Biochemist: This site on the C-terminal part of a Flavobacterium TonB protein mixes aromatic rings, charged side chains and long loops. A binder has to cover the oily parts without stranding the polar groups between them.

The target sequence is: MRTTLLLGLCLTGFALSAQNYTVDKPDAEKTAVKAPEPIADKADRNEKVFRTPEVDAKPQLKNHLSLSVHVSNSFKFPDLKNKKVKIFTSFVVEPDGSMSDVRTFYVSVKDLVPAEQVAIATEEQKAYEAKQTELLKAEAVRVLASFDEKWTPAIEDGKPVRCLYNYPINFNIE

The starting minibinder is: NDEEYRLRIGNFSMEISGKDLEVIQSAKSPEELFEAIVDILADRYNLSEEDAREMLRDILENQ

The two are predicted to dock like this:
């Protein structure tokens, strides 16, 4: 209850101003090198990936709990202590009900205890925790990629389509 | 505007459209800017607004 609230500024929690972000064009050199191949790999352009607001019916599992049970049974926790973890993943549900393009696009790791109770971390401890956080990204992909139950695919205009699916994984490590 | 741009916030980055950039550049206050990016994240990653806010707040705190 100390000076931290004095910043009133948990408003600095959205100190999102011109100084907090940048926008640029994609690297043209990298894009020029890569763009032809990725696009050409999917010549038939069944590659369009819809988002759920764009479809008439979103992807569904017969048992809506199957994925969370699979994750809960399969996920191996990293060597972290007193952390709240949120893992933001995405994958594509294919027209045949399989999952593809499984990726982790953001990981949040926060202390479970108030900031005033958090010991100052050494550089070695920071490096170790960063390494453990990177393992979270890979583990989430591994676990989701091993899920083998078929989805009912998204439907758009009467036919099954590729659709992006977001799946957050949340847990605490005490 | 159909050009693709890259939005960077600390160590996080994502591709955005020219339409997204126009919305970002039209924001008149830090609060408007925050919510514009929340909407872009929610749309891009298929998140609820609450989850997108939490994600953005977390990105800003982890800088």
């Amino acid at each position: 209850m100390r000076t931290t609230l004095l910043l009133g500024l948990c408003l600095t929690g959205f100190a999102l101003s011109a100084q907090n972000y940048t926008v640029d064009k994609p690297d043209a050199e990298k894009t020029a090198v890569k763009a032809p191949e990725p696009i050409a790999d999917k010549a038939d352009r069944n590659e369009k990936v819809f988002r759920t607001p764009e479809v008439d019916a979103k992807p569904q599992l017969k048992n809506h709990l199957s994925l969370s049970v699979h994750v809960s049974n399969s996920f191996k926790f990293p060597d972290l202590k007193n952390k709240k973890v949120k893992i933001f993943t995405s994958f594509v549900v294919e027209p045949d009900g399989s999952m593809s393009d499984v990726r982790t696009f953001y990981v949040s790791v926060k202390d479970l205890v108030p900031a005033e109770q958090v010991a100052i971390a050494t550089e070695e401890q920071k490096a170790y925790e960063a390494k453990q956080t990177e393992l979270l990204k890979a583990e989430a992909v591994r676990v989701l990629a091993s899920f083998d139950e078929k989805w009912t695919p998204a439907i758009e205009d009467g036919k099954p389509v590729r659709c992006l699916y977001n799946y957050p994984i949340n847990f605490n490590i005490e | 505007n159909d050009e693709e741009y890259r939005l960077r916030i600390g160590n996080f980055s994502m591709e955005i459209s020219g339409k997204d950039l126009e919305v970002i550049q039209s924001a008149k206050s830090p609060e408007e800017l925050f919510e514009a990016i929340v909407d872009i994240l929610a749309d891009r990653y298929n998140l609820s607004e609450e989850d997108a806010r939490e994600m953005l707040r977390d990105i800003l705190e982890n800088q």

How do they meet?

Structural biologist: Every structure and outcome here is computed, and none has been tested experimentally. The binder's first strand pairs with target Thr22 and Asp24, its second helix lies against target Leu16, and its third helix runs past target Tyr106 and Lys110.

Biochemist: With that as the working design, what happens on mutating tyrosine 5 to glutamate and asparagine 46 to leucine?

Structural biologist: Predicted affinity is about the same, so neither mutation is kept. Binder Glu5 forms a salt bridge with target Lys25, where tyrosine had packed. Binder Leu46 trades a hydrogen bond to target Thr52 for packing against Thr52 and Pro53.

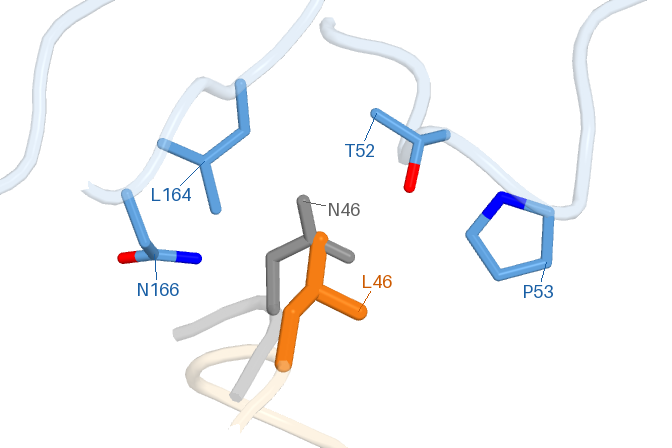
Asparagine 46 to leucine near target Thr52 and Pro53, with the old side chain gray, the new one orange and target residues blue. Here and below, any dashes link polar atoms that lie close in one sampled model; only those that persist from model to model count as bonds in the text.

Biochemist: What about leucine 33 to alanine with isoleucine 59 to leucine?

Structural biologist: The mutant ranks about level and is set aside. Binder Ala33 gives up target Leu16 and Ser17, while binder Leu59 stays on target Tyr106. The binder shifts, bringing its Ile9 and Ile37 onto target Tyr21, which may compensate.

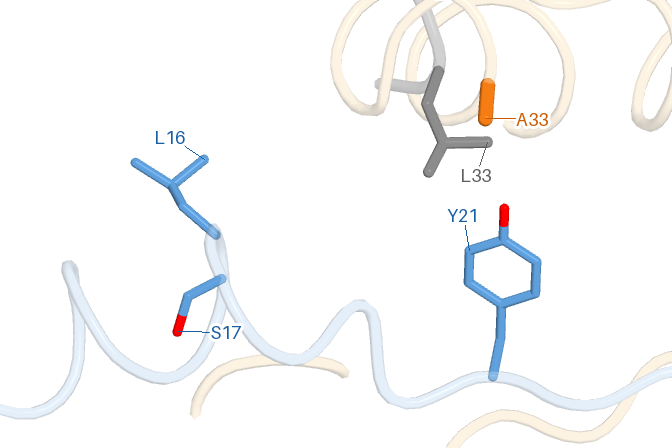
Leucine 33 to alanine beside target Leu16, Ser17 and Tyr21.

Biochemist: And aspartate 58 to asparagine with glutamate 61 to arginine?

Structural biologist: Predicted affinity falls sharply. Both original carboxylates pair with target Lys110, so removing them and adding a positive charge could be costly. The mutant has no reliable pose to confirm that.

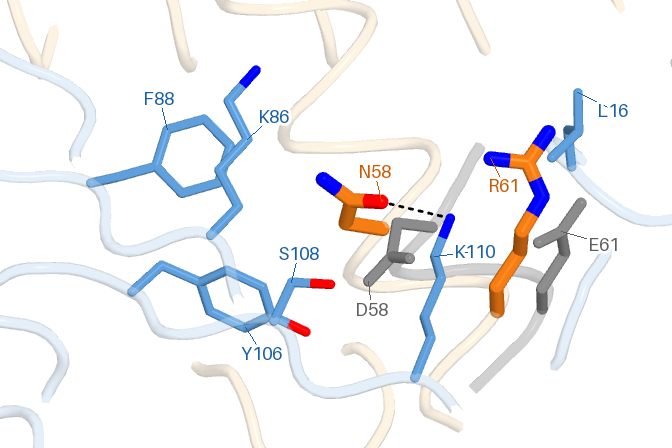
Aspartate 58 to asparagine and glutamate 61 to arginine, with target Tyr106, Ser108 and Lys110.

Biochemist: How about arginine 6 to asparagine and asparagine 46 to lysine?

Structural biologist: That ranks lower. In the working design, binder Arg6 pairs through its backbone with target Asp24, and binder Asn46 hydrogen bonds to target Thr52. The mutant's placement is uncertain, leaving the cause open.

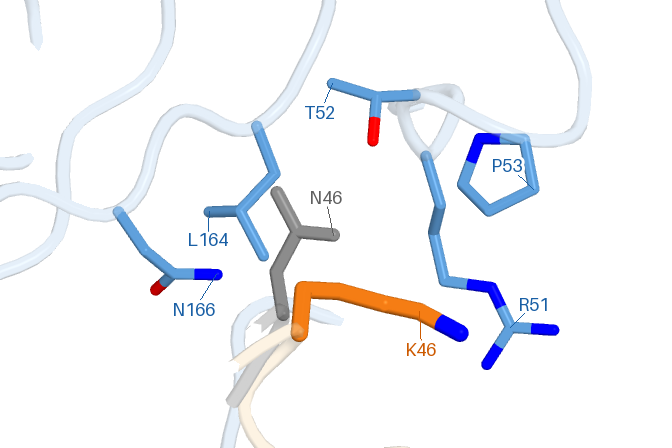
Asparagine 46 to lysine near target Arg51 and Thr52.

Biochemist: Suppose asparagine 46 to leucine comes with aspartate 51 to phenylalanine?

Structural biologist: It is predicted to bind far better and becomes the working design. Binder Asp51 had no stable partner, whereas the new ring lies against target Phe88, Asn166, Tyr167 and Pro168. The binder shifts, and its Leu46 settles among target Ile39, Val49, Arg51 and Leu164. Burying these largely nonpolar patches probably helps. Leu46 brought no gain in its earlier pairing, so the ring may lead, or the two may cooperate.

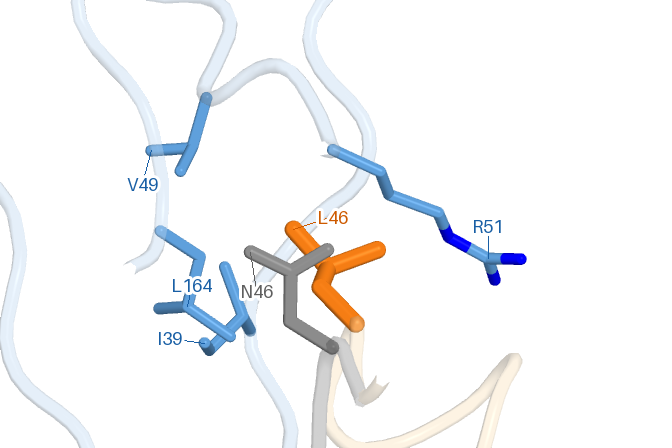
Asparagine 46 to leucine among target Ile39, Val49, Arg51 and Leu164, with the old binder laid onto the new pose.

Biochemist: From there, what of tyrosine 5 to glutamate and asparagine 62 to aspartate?

Structural biologist: Predicted affinity rises, and both are carried forward. Binder Asp62 keeps the asparagine's hydrogen bonds to target Tyr106 and Ser108 and adds a salt bridge to Lys110. Binder Glu5 pairs with target Lys25. Either charge pair could contribute.

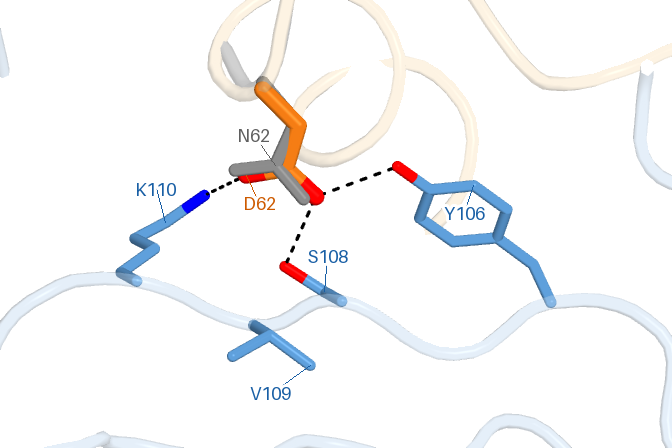
Asparagine 62 to aspartate beside target Tyr106, Ser108 and Lys110.

Biochemist: What follows from isoleucine 24 to lysine with aspartate 58 to alanine?

Structural biologist: The mutant ranks far lower. Binder Lys24 loses the isoleucine's contact with target Tyr21, and binder Ala58 cannot form the salt bridges to target Lys86 and Lys110. The binder also moves, losing a backbone hydrogen bond to target Asp24, so the blame is hard to divide.

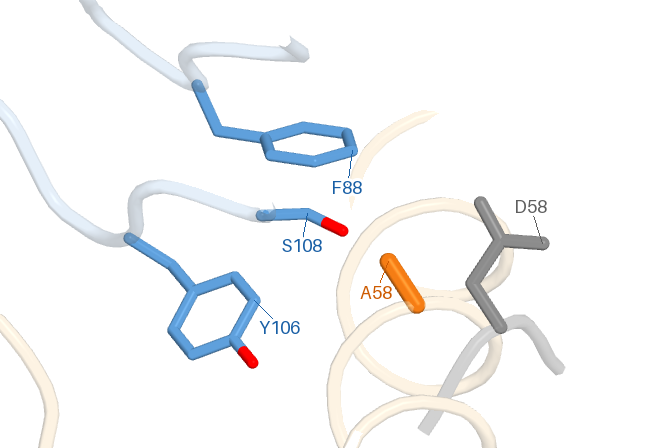
Aspartate 58 to alanine near target Phe88, Tyr106 and Ser108, with the old binder superimposed on the new pose.

Biochemist: And glutamate 4 to methionine with leucine 47 to glutamate?

Structural biologist: Predicted affinity is lower. Binder position 4 only grazes the target either way. Binder Glu47 finds a hydrogen bond to target Thr52 but abandons Phe105, suggesting that polar contacts do not repay the leucine's lost packing.

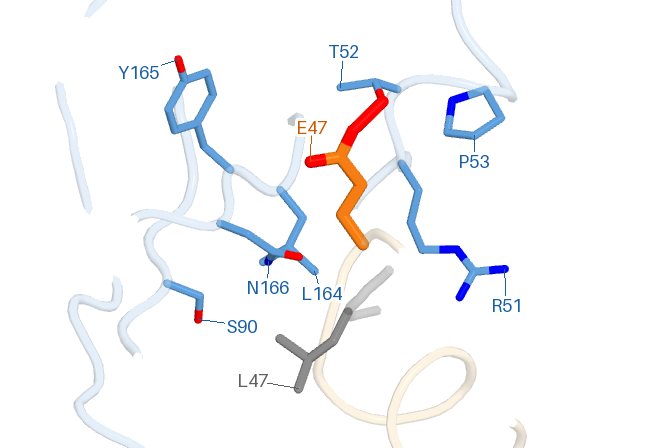
Leucine 47 to glutamate near target Arg51, Thr52 and Asn166.

Biochemist: What about phenylalanine 34 to glutamate with leucine 47 to alanine?

Structural biologist: It is predicted to bind worse. Binder Phe34 covers target Phe14, Ala15 and Leu16, while glutamate hardly reaches Leu16. Binder Ala47 touches target Leu164 but leaves Phe105. Both mutations remove hydrophobic bulk, a plausible cause.

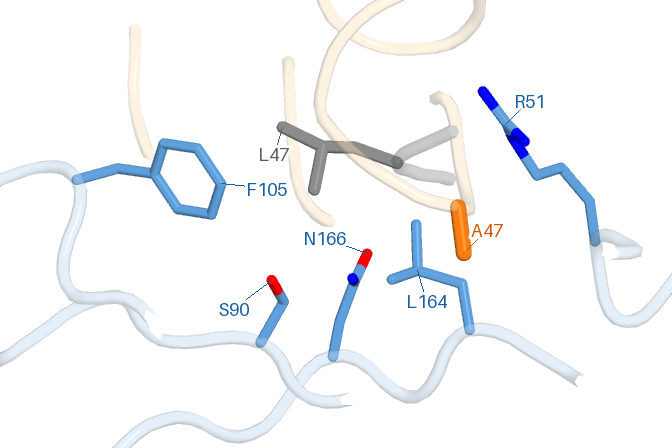
Leucine 47 to alanine with target Phe105, Leu164 and Asn166.

Biochemist: How does phenylalanine 51 to histidine fare with aspartate 58 to alanine?

Structural biologist: Predicted affinity falls steeply. No dependable pose emerges, so I can only infer a cost from putting a more polar ring by target Phe88 and Tyr167, from removing the side chain that reaches target Lys86 and Lys110, or both.

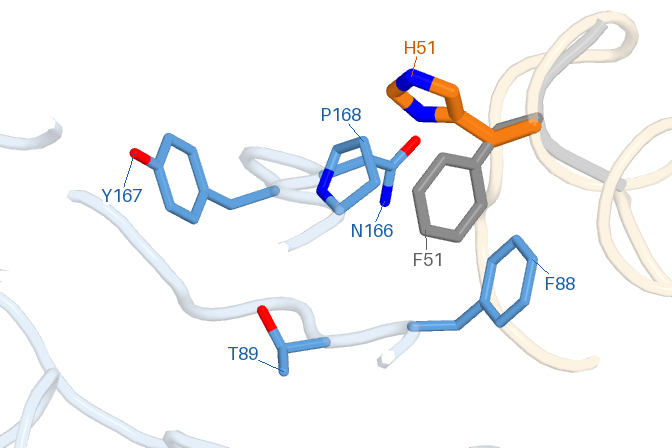
Phenylalanine 51 to histidine near target Phe88, Tyr167 and Pro168.

Biochemist: And asparagine 11 to aspartate with aspartate 58 to glutamate?

Structural biologist: The ranking is essentially unchanged, and the working design stays. Binder Glu58 preserves the salt bridges to target Lys86 and Lys110 and the contact with Phe88. Binder position 11 has little contact to lose.

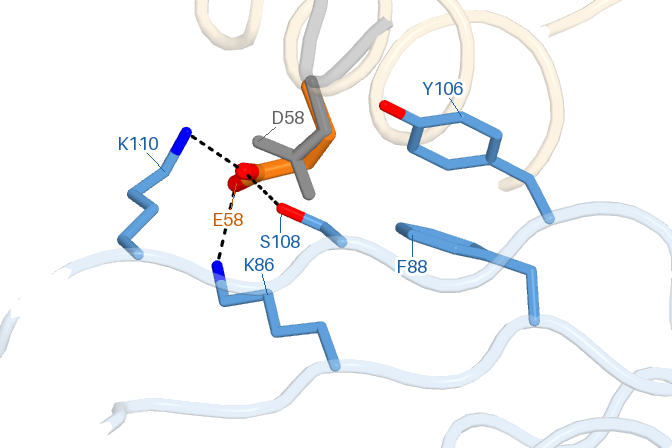
Aspartate 58 to glutamate beside target Lys86, Phe88 and Lys110.

Biochemist: What does glutamate 15 to isoleucine do alongside aspartate 58 to histidine?

Structural biologist: This mutant ranks higher and is the new working design. Binder Ile15 gives up a salt bridge to target Lys34 and rests against Pro26, Ala35 and Pro38, a nonpolar surface that should suit it. Binder His58 also loses its salt bridges but lies against target Lys86, Phe88 and Ser108. Neither mutation is isolated, but position 58 evidently need not be acidic in this setting.

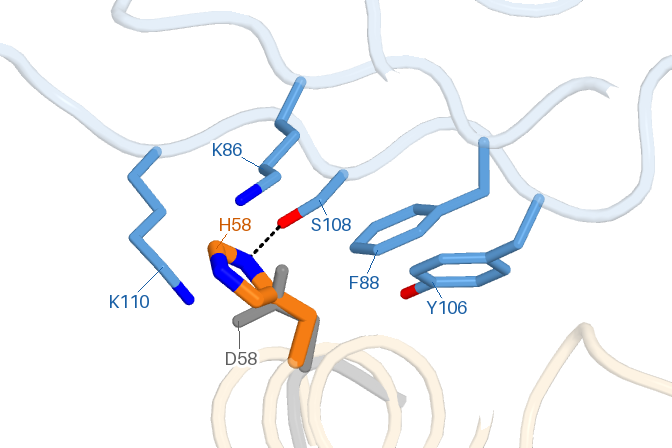
Aspartate 58 to histidine beside target Lys86, Phe88 and Ser108.

Biochemist: What if we change leucine 46 to asparagine and aspartate 62 to asparagine?

Structural biologist: Predicted affinity is much lower with those starting residues restored. Binder Asn46 hydrogen bonds to target Arg51 but loses Ile39 and Val49. Binder Asn62 keeps its hydrogen bonds without the salt bridge to target Lys110. Lost packing and lost charge may both count.

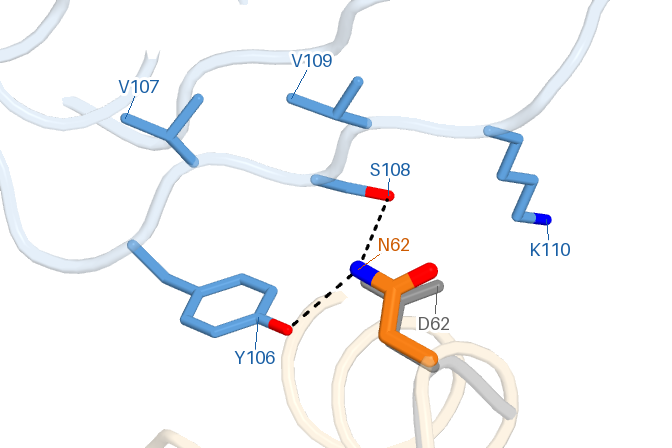
Aspartate 62 to asparagine with target Tyr106, Ser108 and Lys110.

Biochemist: How about phenylalanine 51 to leucine and methionine 55 to tyrosine?

Structural biologist: That is predicted to bind far worse. Both original residues touch target Phe88, and binder Met55 also reaches target Phe105 and Tyr106. This aromatic surface may demand particular shapes, though the mutant cannot be placed with confidence.

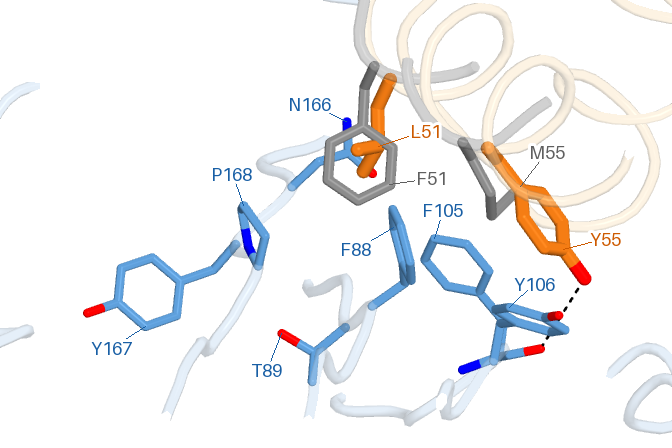
Phenylalanine 51 to leucine and methionine 55 to tyrosine, with target Phe88, Phe105, Tyr106 and Tyr167.

Biochemist: And tyrosine 45 to lysine with isoleucine 59 to tryptophan?

Structural biologist: It ranks much lower. Binder Tyr45 hydrogen bonds to the backbone of target Pro36 and nestles against Pro36, Glu37, Pro38 and Phe105; lysine retains only Phe105. Binder Trp59 keeps target Tyr106 and adds Asn20, so the missing tyrosine looks the likelier cause.

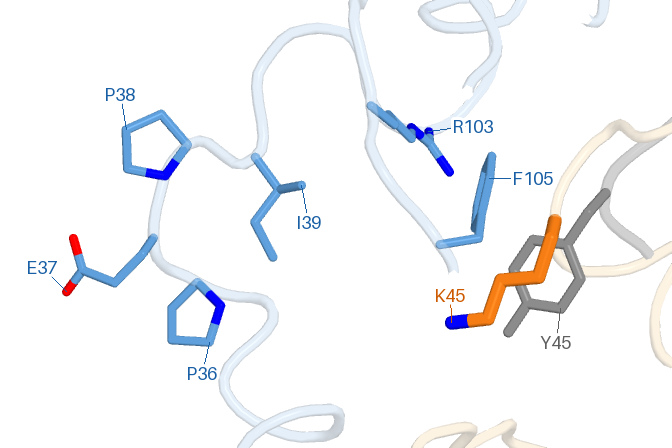
Tyrosine 45 to lysine near target Pro36, Glu37, Pro38 and Phe105.

Biochemist: What comes of leucine 7 to methionine with glutamate 54 to isoleucine?

Structural biologist: Predicted affinity holds roughly steady, and neither is adopted. Binder Met7 keeps target Tyr21 and adds Val23. Binder Ile54 stays against target Phe88 but loses the salt bridge to Lys86, which seems dispensable or compensated.

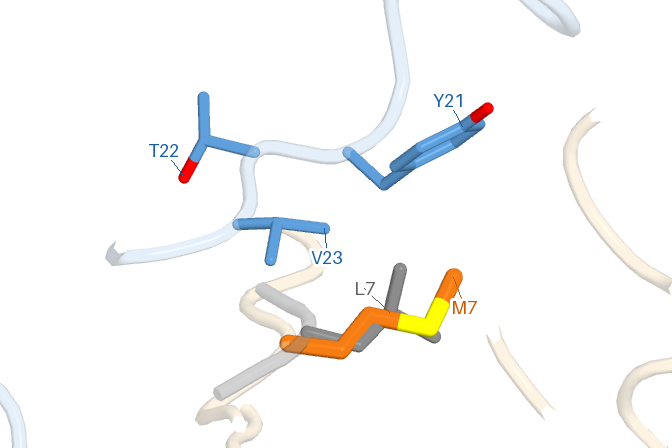
Leucine 7 to methionine beside target Tyr21, Thr22 and Val23.

Biochemist: What about leucine 33 to phenylalanine and tyrosine 45 to arginine?

Structural biologist: Predicted affinity falls a long way. Binder Phe33 keeps target Tyr21 but loses Leu16 and Ser17, and binder Arg45 makes no lasting contact. Alanine at 33 lost those same partners in a mutant that ranked level, which again points toward the tyrosine.

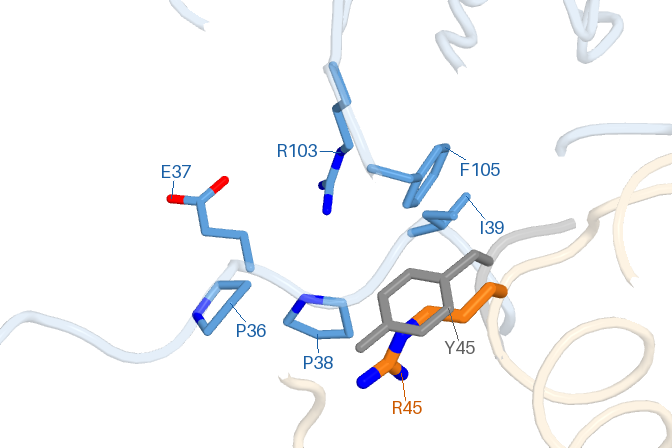
Tyrosine 45 to arginine near target Pro36, Pro38 and Phe105.

Biochemist: And leucine 7 to valine with arginine 44 to leucine?

Structural biologist: The mutant ranks about the same and is not retained. Binder Val7 still meets target Tyr21. Binder Leu44 keeps the packing against target Pro38 and the backbone hydrogen bond to Ile39, neither of which requires arginine's charge.

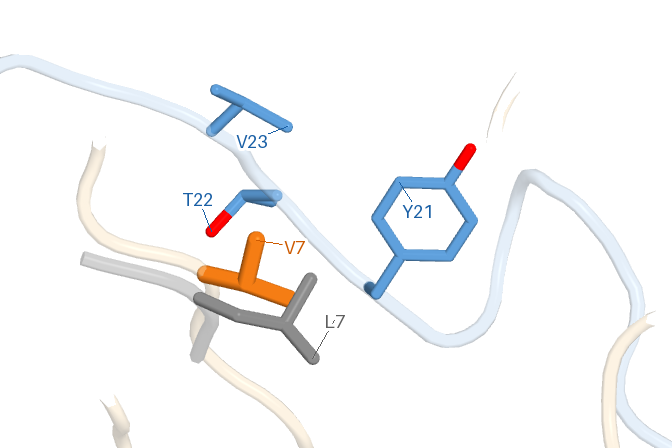
Leucine 7 to valine beside target Tyr21, Thr22 and Val23.

Biochemist: How does isoleucine 9 to serine fare with glutamate 61 to tyrosine?

Structural biologist: It is predicted to bind much worse. The mutations remove a hydrophobic partner for target Tyr21 and an acidic partner for target Lys110. Either might matter, but the modelled pose is too uncertain to say.

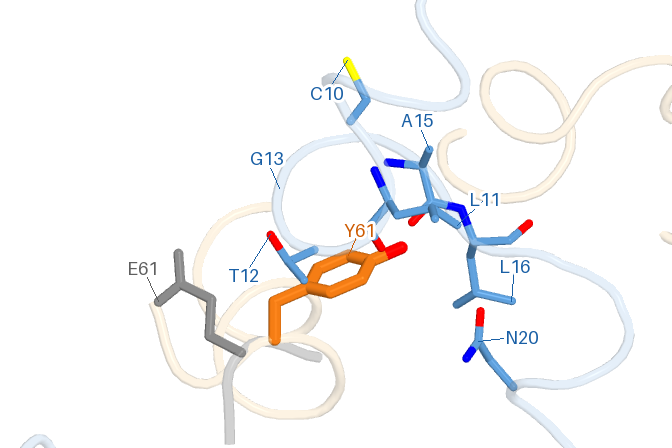
Glutamate 61 to tyrosine near target Cys10, Leu11 and Leu16, with the mutant laid onto the earlier design's pose.

Biochemist: Which design comes out best overall?

Structural biologist: The one combining tyrosine 5 to glutamate, glutamate 15 to isoleucine, asparagine 46 to leucine, aspartate 51 to phenylalanine, aspartate 58 to histidine and asparagine 62 to aspartate. Its predicted affinity is far higher than the starting design's, and its interface is modelled with confidence.

Its sequence is: NDEEERLRIGNFSMIISGKDLEVIQSAKSPEELFEAIVDILADRYLLSEEFAREMLRHILEDQ

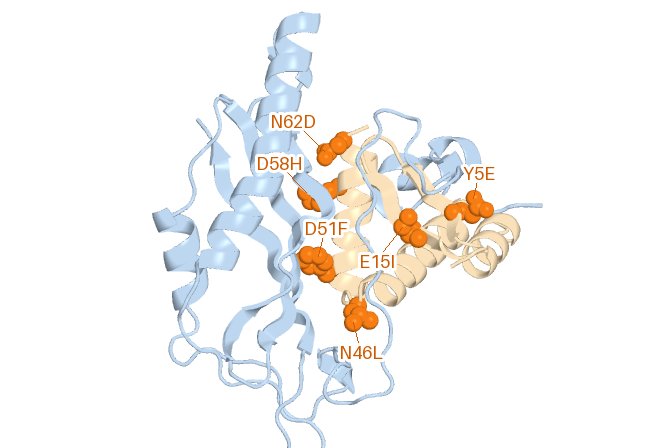
The final complex, with the target pale blue, the binder pale orange and side chains that differ from the start as orange spheres.

Biochemist: So what does this target want from a binder?

Structural biologist: The predictions favor a hydrophobic center with acids at its edges, although paired mutations make individual credit tentative. At the center they favor binder Phe51 against target Phe88 and Tyr167, flexible Met55 beside it, and leucines at binder positions 46 and 47. Binder Tyr45 supplies both a ring and a hydrogen bond to the target's proline-rich loop, and nonpolar residues at binder positions 15 and 34 cover further loop surface.

At the edges, they favor acids at binder positions 61 and 62 facing target Lys110, and possibly at 5 facing target Lys25. Binder position 58 accepts aspartate, glutamate or histidine, while 7, 44 and 54 tolerate the aliphatic replacements tried.

The predictions argue against a basic residue at binder position 45, alanine or glutamate at 47, and replacing Phe51 or Glu61. They also counsel caution with alanine or asparagine at 58, and with polar side chains at 9, 24 or 34.